# Nanobody substitutions against spore protein YabP

A phenylalanine stands out on a strand of the spore protein YabP, with acidic residues close by and a helical stretch forming another part of the site. The binder is a 113-residue nanobody. All structures here are computed, and each change in binding is a model's prediction for that variant's interface, not a measurement.

Target sequence: MAEGTKKDTRHKLTLEDRERMSITGVLDVLSFDEESIIAETEKGMLILRGNNIHVGKLNLDEGEVSIDGAIDSIEYSENGITKTKNSFLNRIFK

Starting nanobody: QVQLQESGGGLVQPGGSLRLSCAASGTIVSLNVMGWYRQAPGKERELVASINPKGETLYAESVEGRFTISRDNVKNTLYLQMNSLKPEDTAMYYCRDASNQSWGQGTQVTVSS

Structure prediction before any mutation:
């Protein structure tokens, strides 16, 4: 258990060979399947698309996620650091 | 609207087991991304386990191998089987329908000797 942690985890994304991704500053994983992952990060909603995508490790206590698979696109939503996440979620789920 | 009602929490000794249930109405658990979250005192709510419509699952590293998410499509109910419980699993546990952005009211799990 990390005592005293108060949101000073930076959001970083490292992608190797377009098939291995490491992400920090992750708050939640909202959706996942073989072709996409939607995650909430300290810097906004992150949408990953590709093929044969899986979450390898999920450690939200430390805000860390690893992802494997063929990565086609990496997109941050219009909800950046300042926006209403309900509006974003309505657009992608409905 | 979507209603989610958790049950099955309680007080248990370390190493014990509990099974949480989440009865859903206004949504179909097999068609949505469903998850269990927990919030320990002084911490933020975190994802523990999730299941997608295809039946694929995702677990937080701290519970992998000990917790199992599942669903009963006839009863429209989501489950979390928690084995080998540790004091650090003590938290309020919440059911979530992520597709519809809906939360249950929570059930308390306390693991203490």

Numbering runs sequentially along each chain and follows no antibody scheme. The phenylalanine is target F32, and in the starting model the nanobody's S50, N52 and L58, all in CDR2, gather around it. Binder Y37 and R96 meet target D28, while framework residues K43 and E61 form salt bridges with target D61 and K57. Each variant is built on the best design so far and compared with it.

## L58→T and A98→V

This pair is predicted to be very harmful. Binder L58 lay against a hydrophobic patch made of target V29, F32, V55 and L58, while A98 in CDR3 only grazed target L30 and F93. The variant cannot be placed reliably. Threonine, shorter and more polar, may cover the patch poorly, though the valine could also contribute.

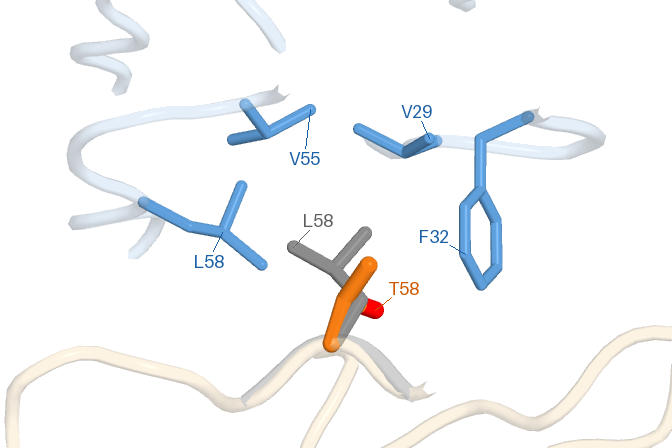
L58→T overlaid on the earlier pose near target V29, F32, V55 and L58, with the old side chain gray, the new one orange and target residues blue. In every panel, a dashed line is a polar contact in that particular model; the discussion ignores those that don't recur across predictions.

## S50→A and E56→Q

The prediction for these CDR2 substitutions is helpful. Binder E56 sat near target E34, acid beside acid. Neutral glutamine hydrogen-bonds to E34 instead, and binder K54 gains a salt bridge to it. Alanine at 50 touches F32 as serine did. Relief of the repulsion is the likely benefit, and both substitutions enter the best design so far.

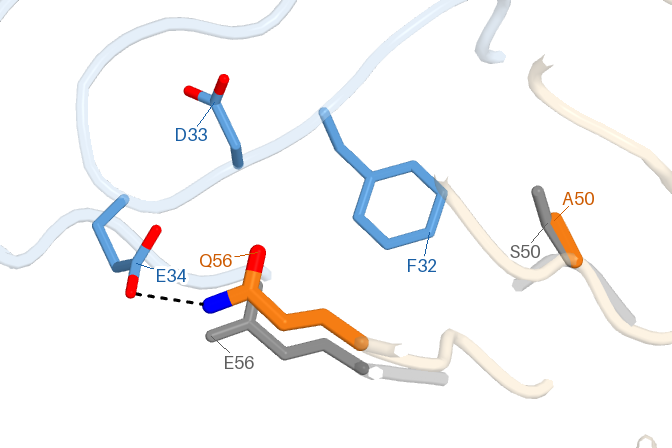
E56→Q and S50→A with target F32, D33 and E34.

## A50→R, T57→I and Y59→P

Together these are predicted to be severely harmful, and no dependable complex emerges. Binder A50 rested against F32, whereas T57 and Y59 only brushed target F32 and L58, respectively. Arginine may be too large beside the ring, and proline may distort the backbone next to binder L58.

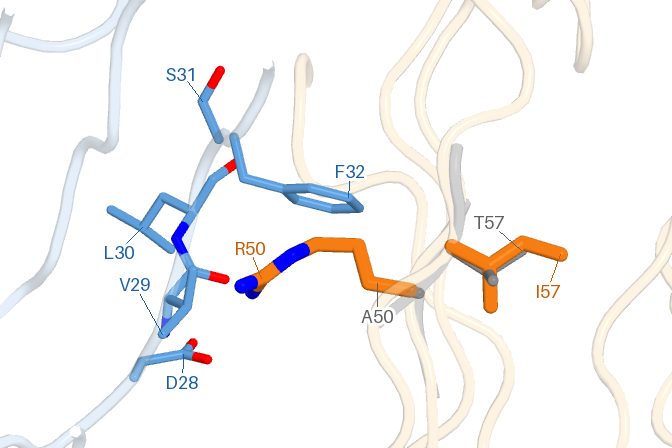
A50→R and T57→I overlaid on the earlier pose, beside target D28 through F32.

## R96→Y and Q101→P

These CDR3 substitutions are predicted to be strongly harmful. Binder R96 formed a salt bridge with target D28, although it also lay near positive K85. Tyrosine loses the bridge and merely skims target N86. Position 101 moves from target L89 to N86 as proline. The lost charge pair is a plausible cause.

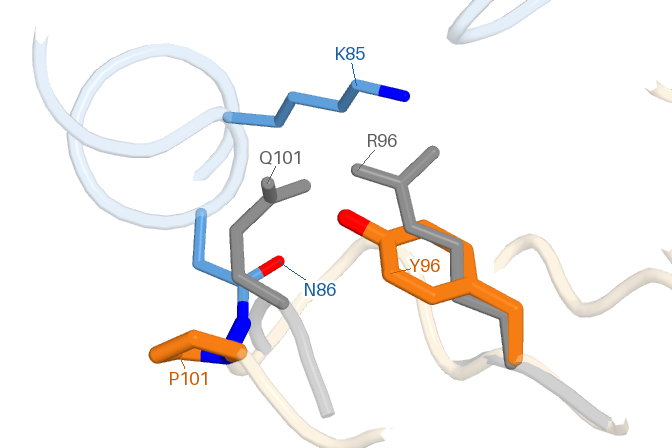
Q101→P and R96→Y near target K85 and N86, with the old binder overlaid on the new pose.

## Q56→M and L58→K

A very harmful effect is predicted, with the binder's position left uncertain. Methionine cannot reproduce glutamine's hydrogen bond to target E34, and lysine would bring a charge into the hydrophobic patch. Either could weaken the CDR2 contact.

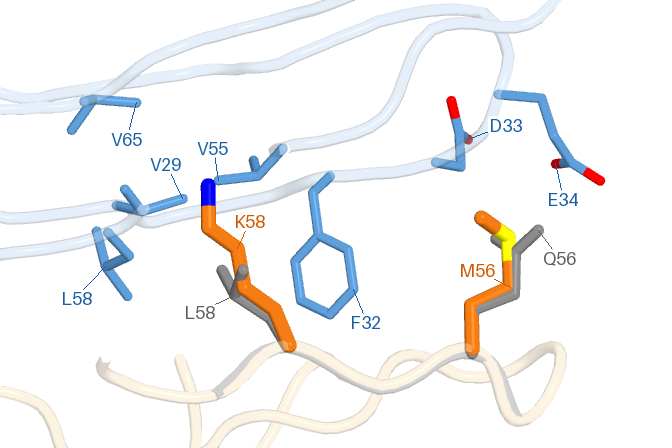
L58→K and Q56→M overlaid on the earlier pose, near target V29, F32, E34, V55 and L58.

## A50→S and S99→D

This variant is predicted to be helpful and becomes the best design so far. The restored serine still contacts F32. In CDR3, S99 lay against target F93, whereas aspartate forms a salt bridge with K85 on the helix. Binder Q101 trades its L89 contact for a hydrogen bond to target T82, and R96 no longer sits close to K85. Better charge matching along the helix probably explains the gain.

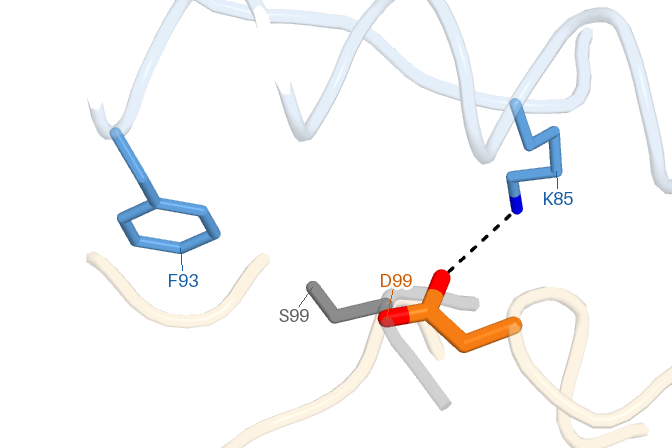
S99→D with target K85 and F93.

## I28→T, V29→I and A98→N

The three are predicted to be helpful together, and all are carried forward. Binder positions 28 and 29 in CDR1 make no lasting target contact before or after. A98 only grazed target L30 and K85, but asparagine hydrogen-bonds to the L30 backbone. That bond is the visible candidate for the gain, although indirect CDR1 effects remain possible.

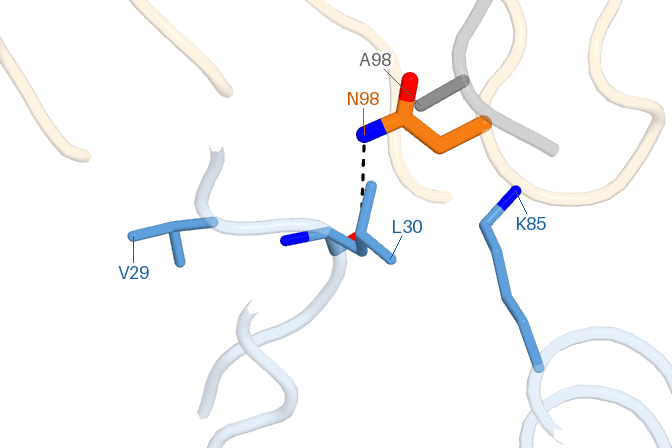
A98→N with target V29, L30 and K85.

## L58→M, R96→Y and N98→R

This combination is predicted to be highly harmful. Methionine keeps leucine's hydrophobic partners, but Y96 gives up the bridge to target D28. R98 lies against target L30, L89 and F93 without the backbone hydrogen bond, and binder V33 loses target S31. The new packing apparently cannot replace the polar contacts.

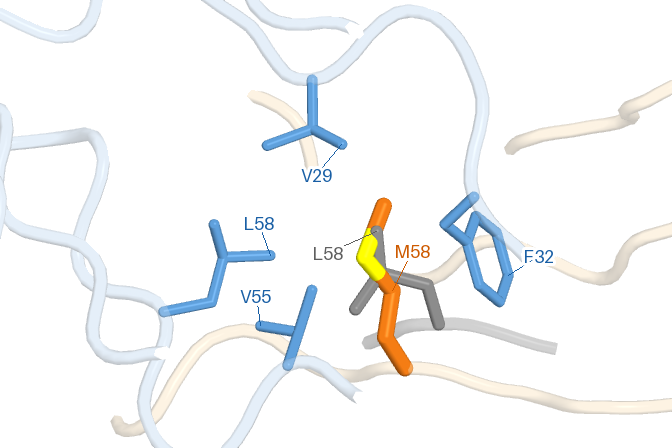
L58→M with target V29, F32, V55 and L58.

## N98→Y and Q101→H

The predicted result is very harmful. Tyrosine leans on target L30 without bonding to its backbone, and histidine loses the hydrogen bond to target T82. Binder V33 again leaves S31. The rings seem to be poor replacements for the two amides.

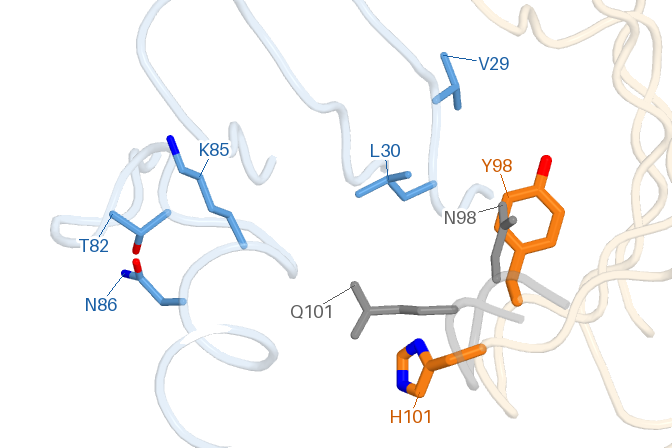
Q101→H and N98→Y with target V29, L30, T82, K85 and N86.

## N52→K and Y59→R

These are predicted to be strongly harmful, leaving no trustworthy binding geometry. Binder N52 both nestled against F32 and hydrogen-bonded to its backbone, a short reach that lysine probably cannot match. Y59 had only slight contact with target L58, so the arginine's role is unclear.

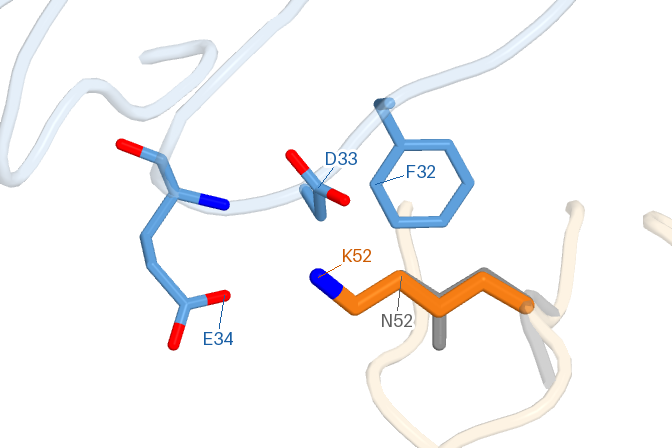
N52→K overlaid on the earlier pose, near target F32, D33 and E34.

## L31→F and R96→D

Here the prediction is severely harmful. Binder position 31 in CDR1 has no stable target contact with either side chain. Reversing the charge at 96 exchanges the bridge to target D28 for one to K85. This suggests that the particular pairing with D28 matters more than simply having a salt bridge.

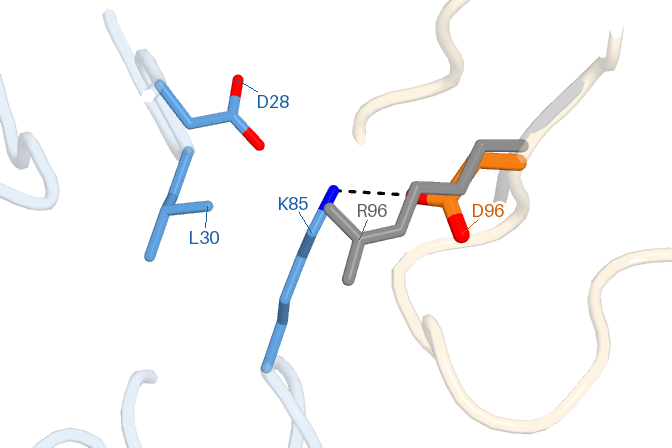
R96→D with target D28, L30 and K85.

## I51→W and N98→D

The pair is predicted to be very harmful, and the model finds no convincing placement. Binder I51 only brushed F32, but bulky tryptophan could disturb CDR2. Aspartate resembles asparagine in shape, yet lacks the amide that can donate a hydrogen bond to the target's L30 backbone.

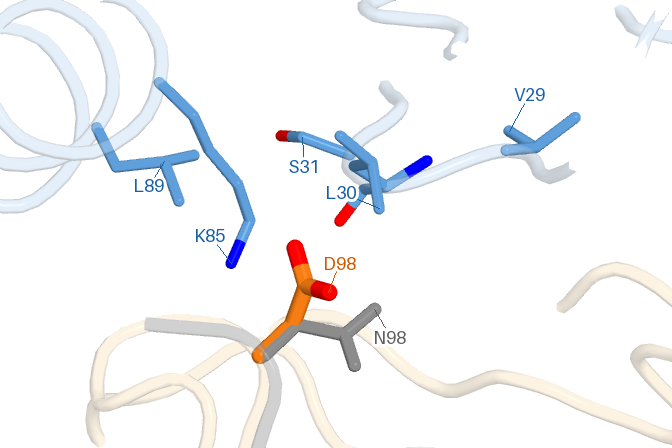
N98→D overlaid on the earlier pose, near target V29, L30, S31, K85 and L89.

## S50→A and K54→R

These are predicted to be harmless, with essentially no change, so the best design so far stands. Alanine maintains the F32 contact, and binder V33 now reaches F32 too. Arginine in CDR2 loses the salt bridge that K54 made with target E34. That bridge may be dispensable, or the added packing may offset it.

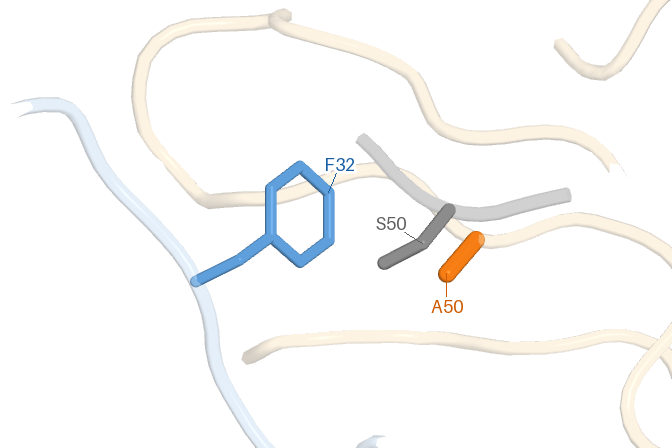
S50→A with target F32.

## N52→L and N98→M

A strongly harmful outcome is predicted, without a reliable docked arrangement. The two asparagines hydrogen-bonded to the target backbone at F32 and L30. Neither hydrophobic replacement can donate such a bond, which may leave the strand poorly held.

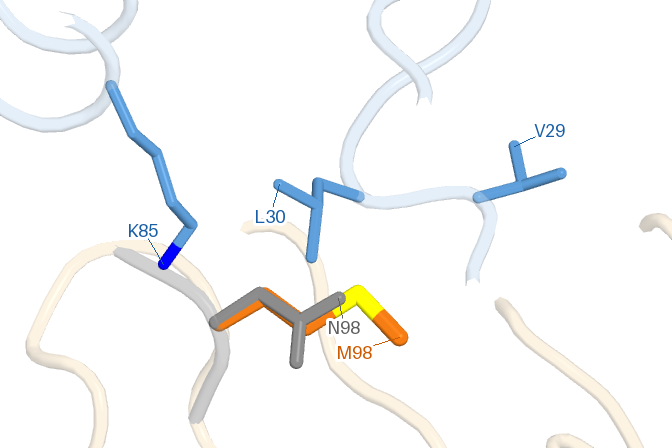
N98→M overlaid on the earlier pose, near target V29, L30 and K85.

## V33→D, L58→F and D99→E

This set is predicted to be highly harmful, and its pose is unresolved. Aspartate puts a charge where CDR1's V33 touched target S31, and phenylalanine may fit the hydrophobic patch less well than leucine. In the best design so far, D99 only grazes target K85 and L89, so its contacts explain little.

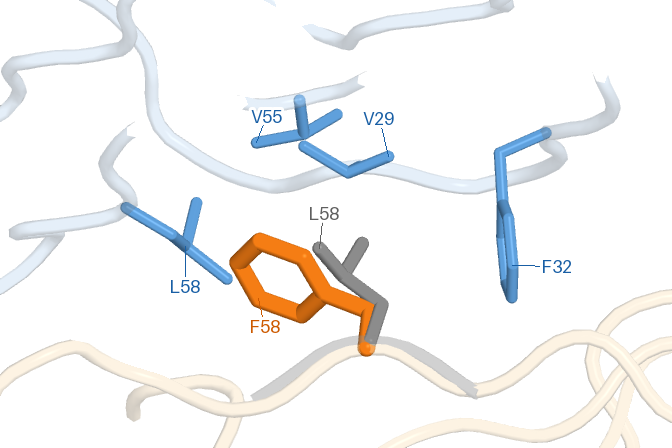
L58→F overlaid on the earlier pose, near target V29, F32, V55 and L58.

## L58→S and D99→N

Both together are predicted to be very harmful, again with no credible placement. Small, polar serine would leave much of the target's hydrophobic patch uncovered. That seems a likelier cause than neutralizing D99, whose contacts were faint.

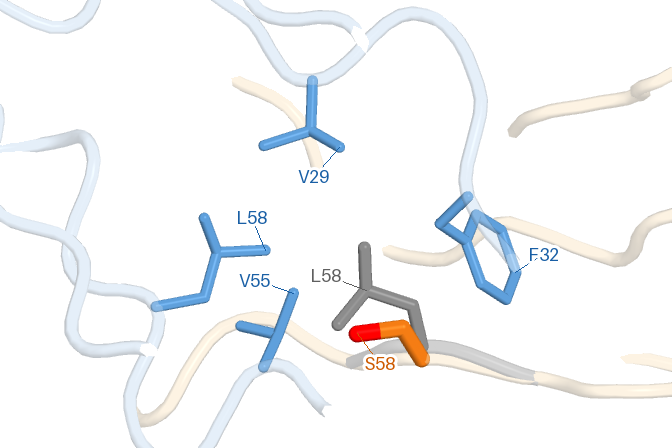
L58→S overlaid on the earlier pose, near target V29, F32, V55 and L58.

## L31→R and R96→L

The variant is predicted to be harmful, though less drastically. Neither new side chain holds a target contact, and the D28 bridge disappears. Binder N98 and Q101 gain packing with target L30 and K85, respectively, which apparently does not compensate.

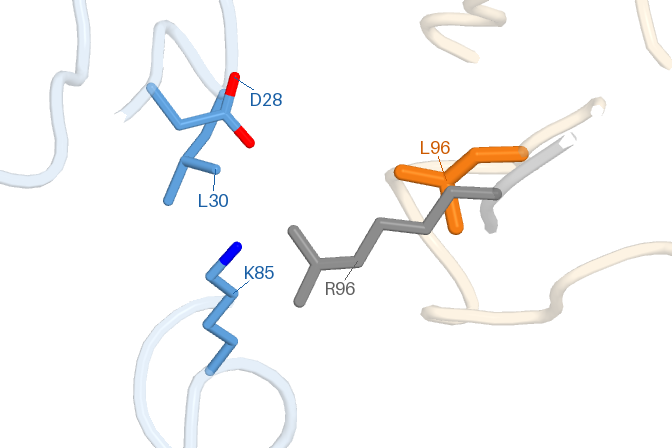
R96→L with target D28, L30 and K85.

## N52→H and N98→S

These are predicted to be severely harmful. Histidine keeps the packing and backbone bond at F32 and also touches target D33. Binder K54 and Q56 move from E34 to D33, while serine loses the L30 hydrogen bond and only skims L30, N86 and L89. Either the CDR2 rearrangement or the shorter side chain at 98 could be responsible.

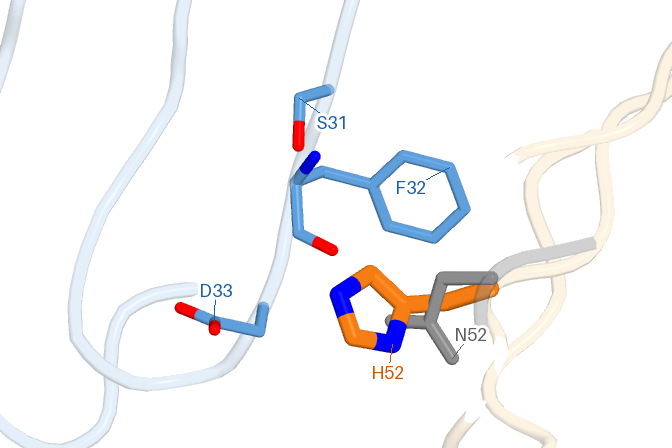
N52→H with target S31, F32 and D33.

## V33→I, N98→K and D99→S

The prediction is strongly harmful, and the binder shifts on the target. Isoleucine still touches target S31, but K98 bonds to the backbone of V29 instead of L30. S99 has no steady partner, and binder K54 switches from target E34 to D33. The longer lysine may favor a poorer alignment, though its effect is not isolated.

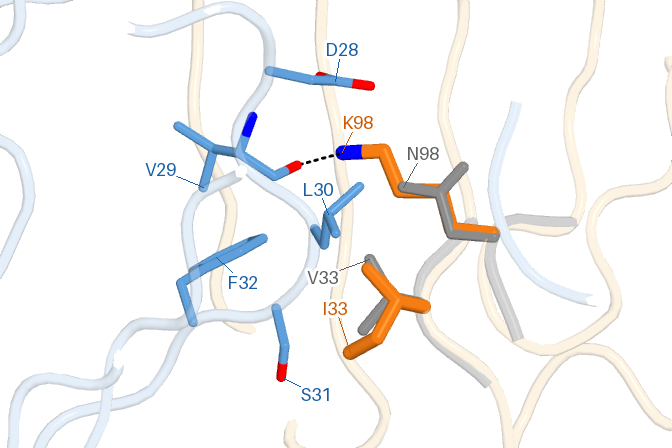
N98→K and V33→I near target D28 through F32, with the old binder overlaid on the new pose.

## The resulting design

The best design overall carries I28→T, V29→I, E56→Q, A98→N and S99→D, with serine restored at 50. Its interface is confidently modelled, and it is predicted to bind far better than the starting nanobody.

Final nanobody: QVQLQESGGGLVQPGGSLRLSCAASGTTISLNVMGWYRQAPGKERELVASINPKGQTLYAESVEGRFTISRDNVKNTLYLQMNSLKPEDTAMYYCRDNDNQSWGQGTQVTVSS

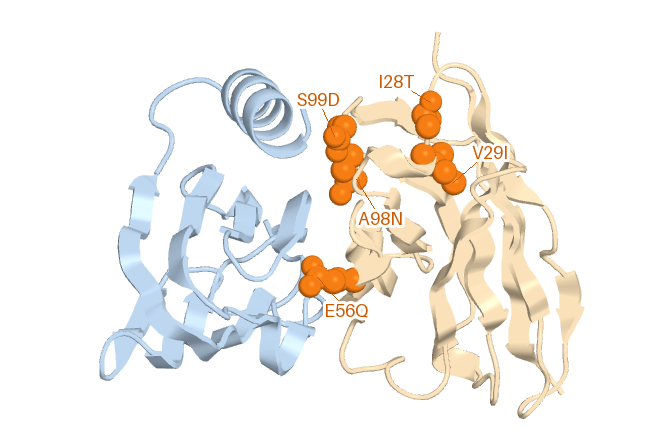
The whole final complex, with the target pale blue, the binder pale orange and side chains that differ from the start as orange spheres.

## What YabP wants from a binder

Because substitutions always came in groups, these preferences are inferences. The predictions favor a binder that follows the target strand from D28 to F32. Leucine at binder 58 covers target V29, F32, V55 and L58, and a small serine or alanine at 50 fits beside F32. Asparagines at 52 and 98 bond to the backbone of F32 and L30. Arginine at 96 pairs with D28, supported by Y37. Every variant that replaces L58, N52, R96 or N98 fares worse.

Around the edges, the predictions favor neutral glutamine at 56 beside target E34 and glutamine at 101 for target T82. Aspartate at 99 suits the neighborhood of K85, although its salt bridge does not persist. Binder V33 touches target S31, while framework K43 and E61 hold target D61 and the L58 backbone.

The predictions argue against an acid facing E34, a large charged residue at 50, polar side chains on the hydrophobic patch, and trading the D28 salt bridge or the backbone hydrogen bonds for extra bulk.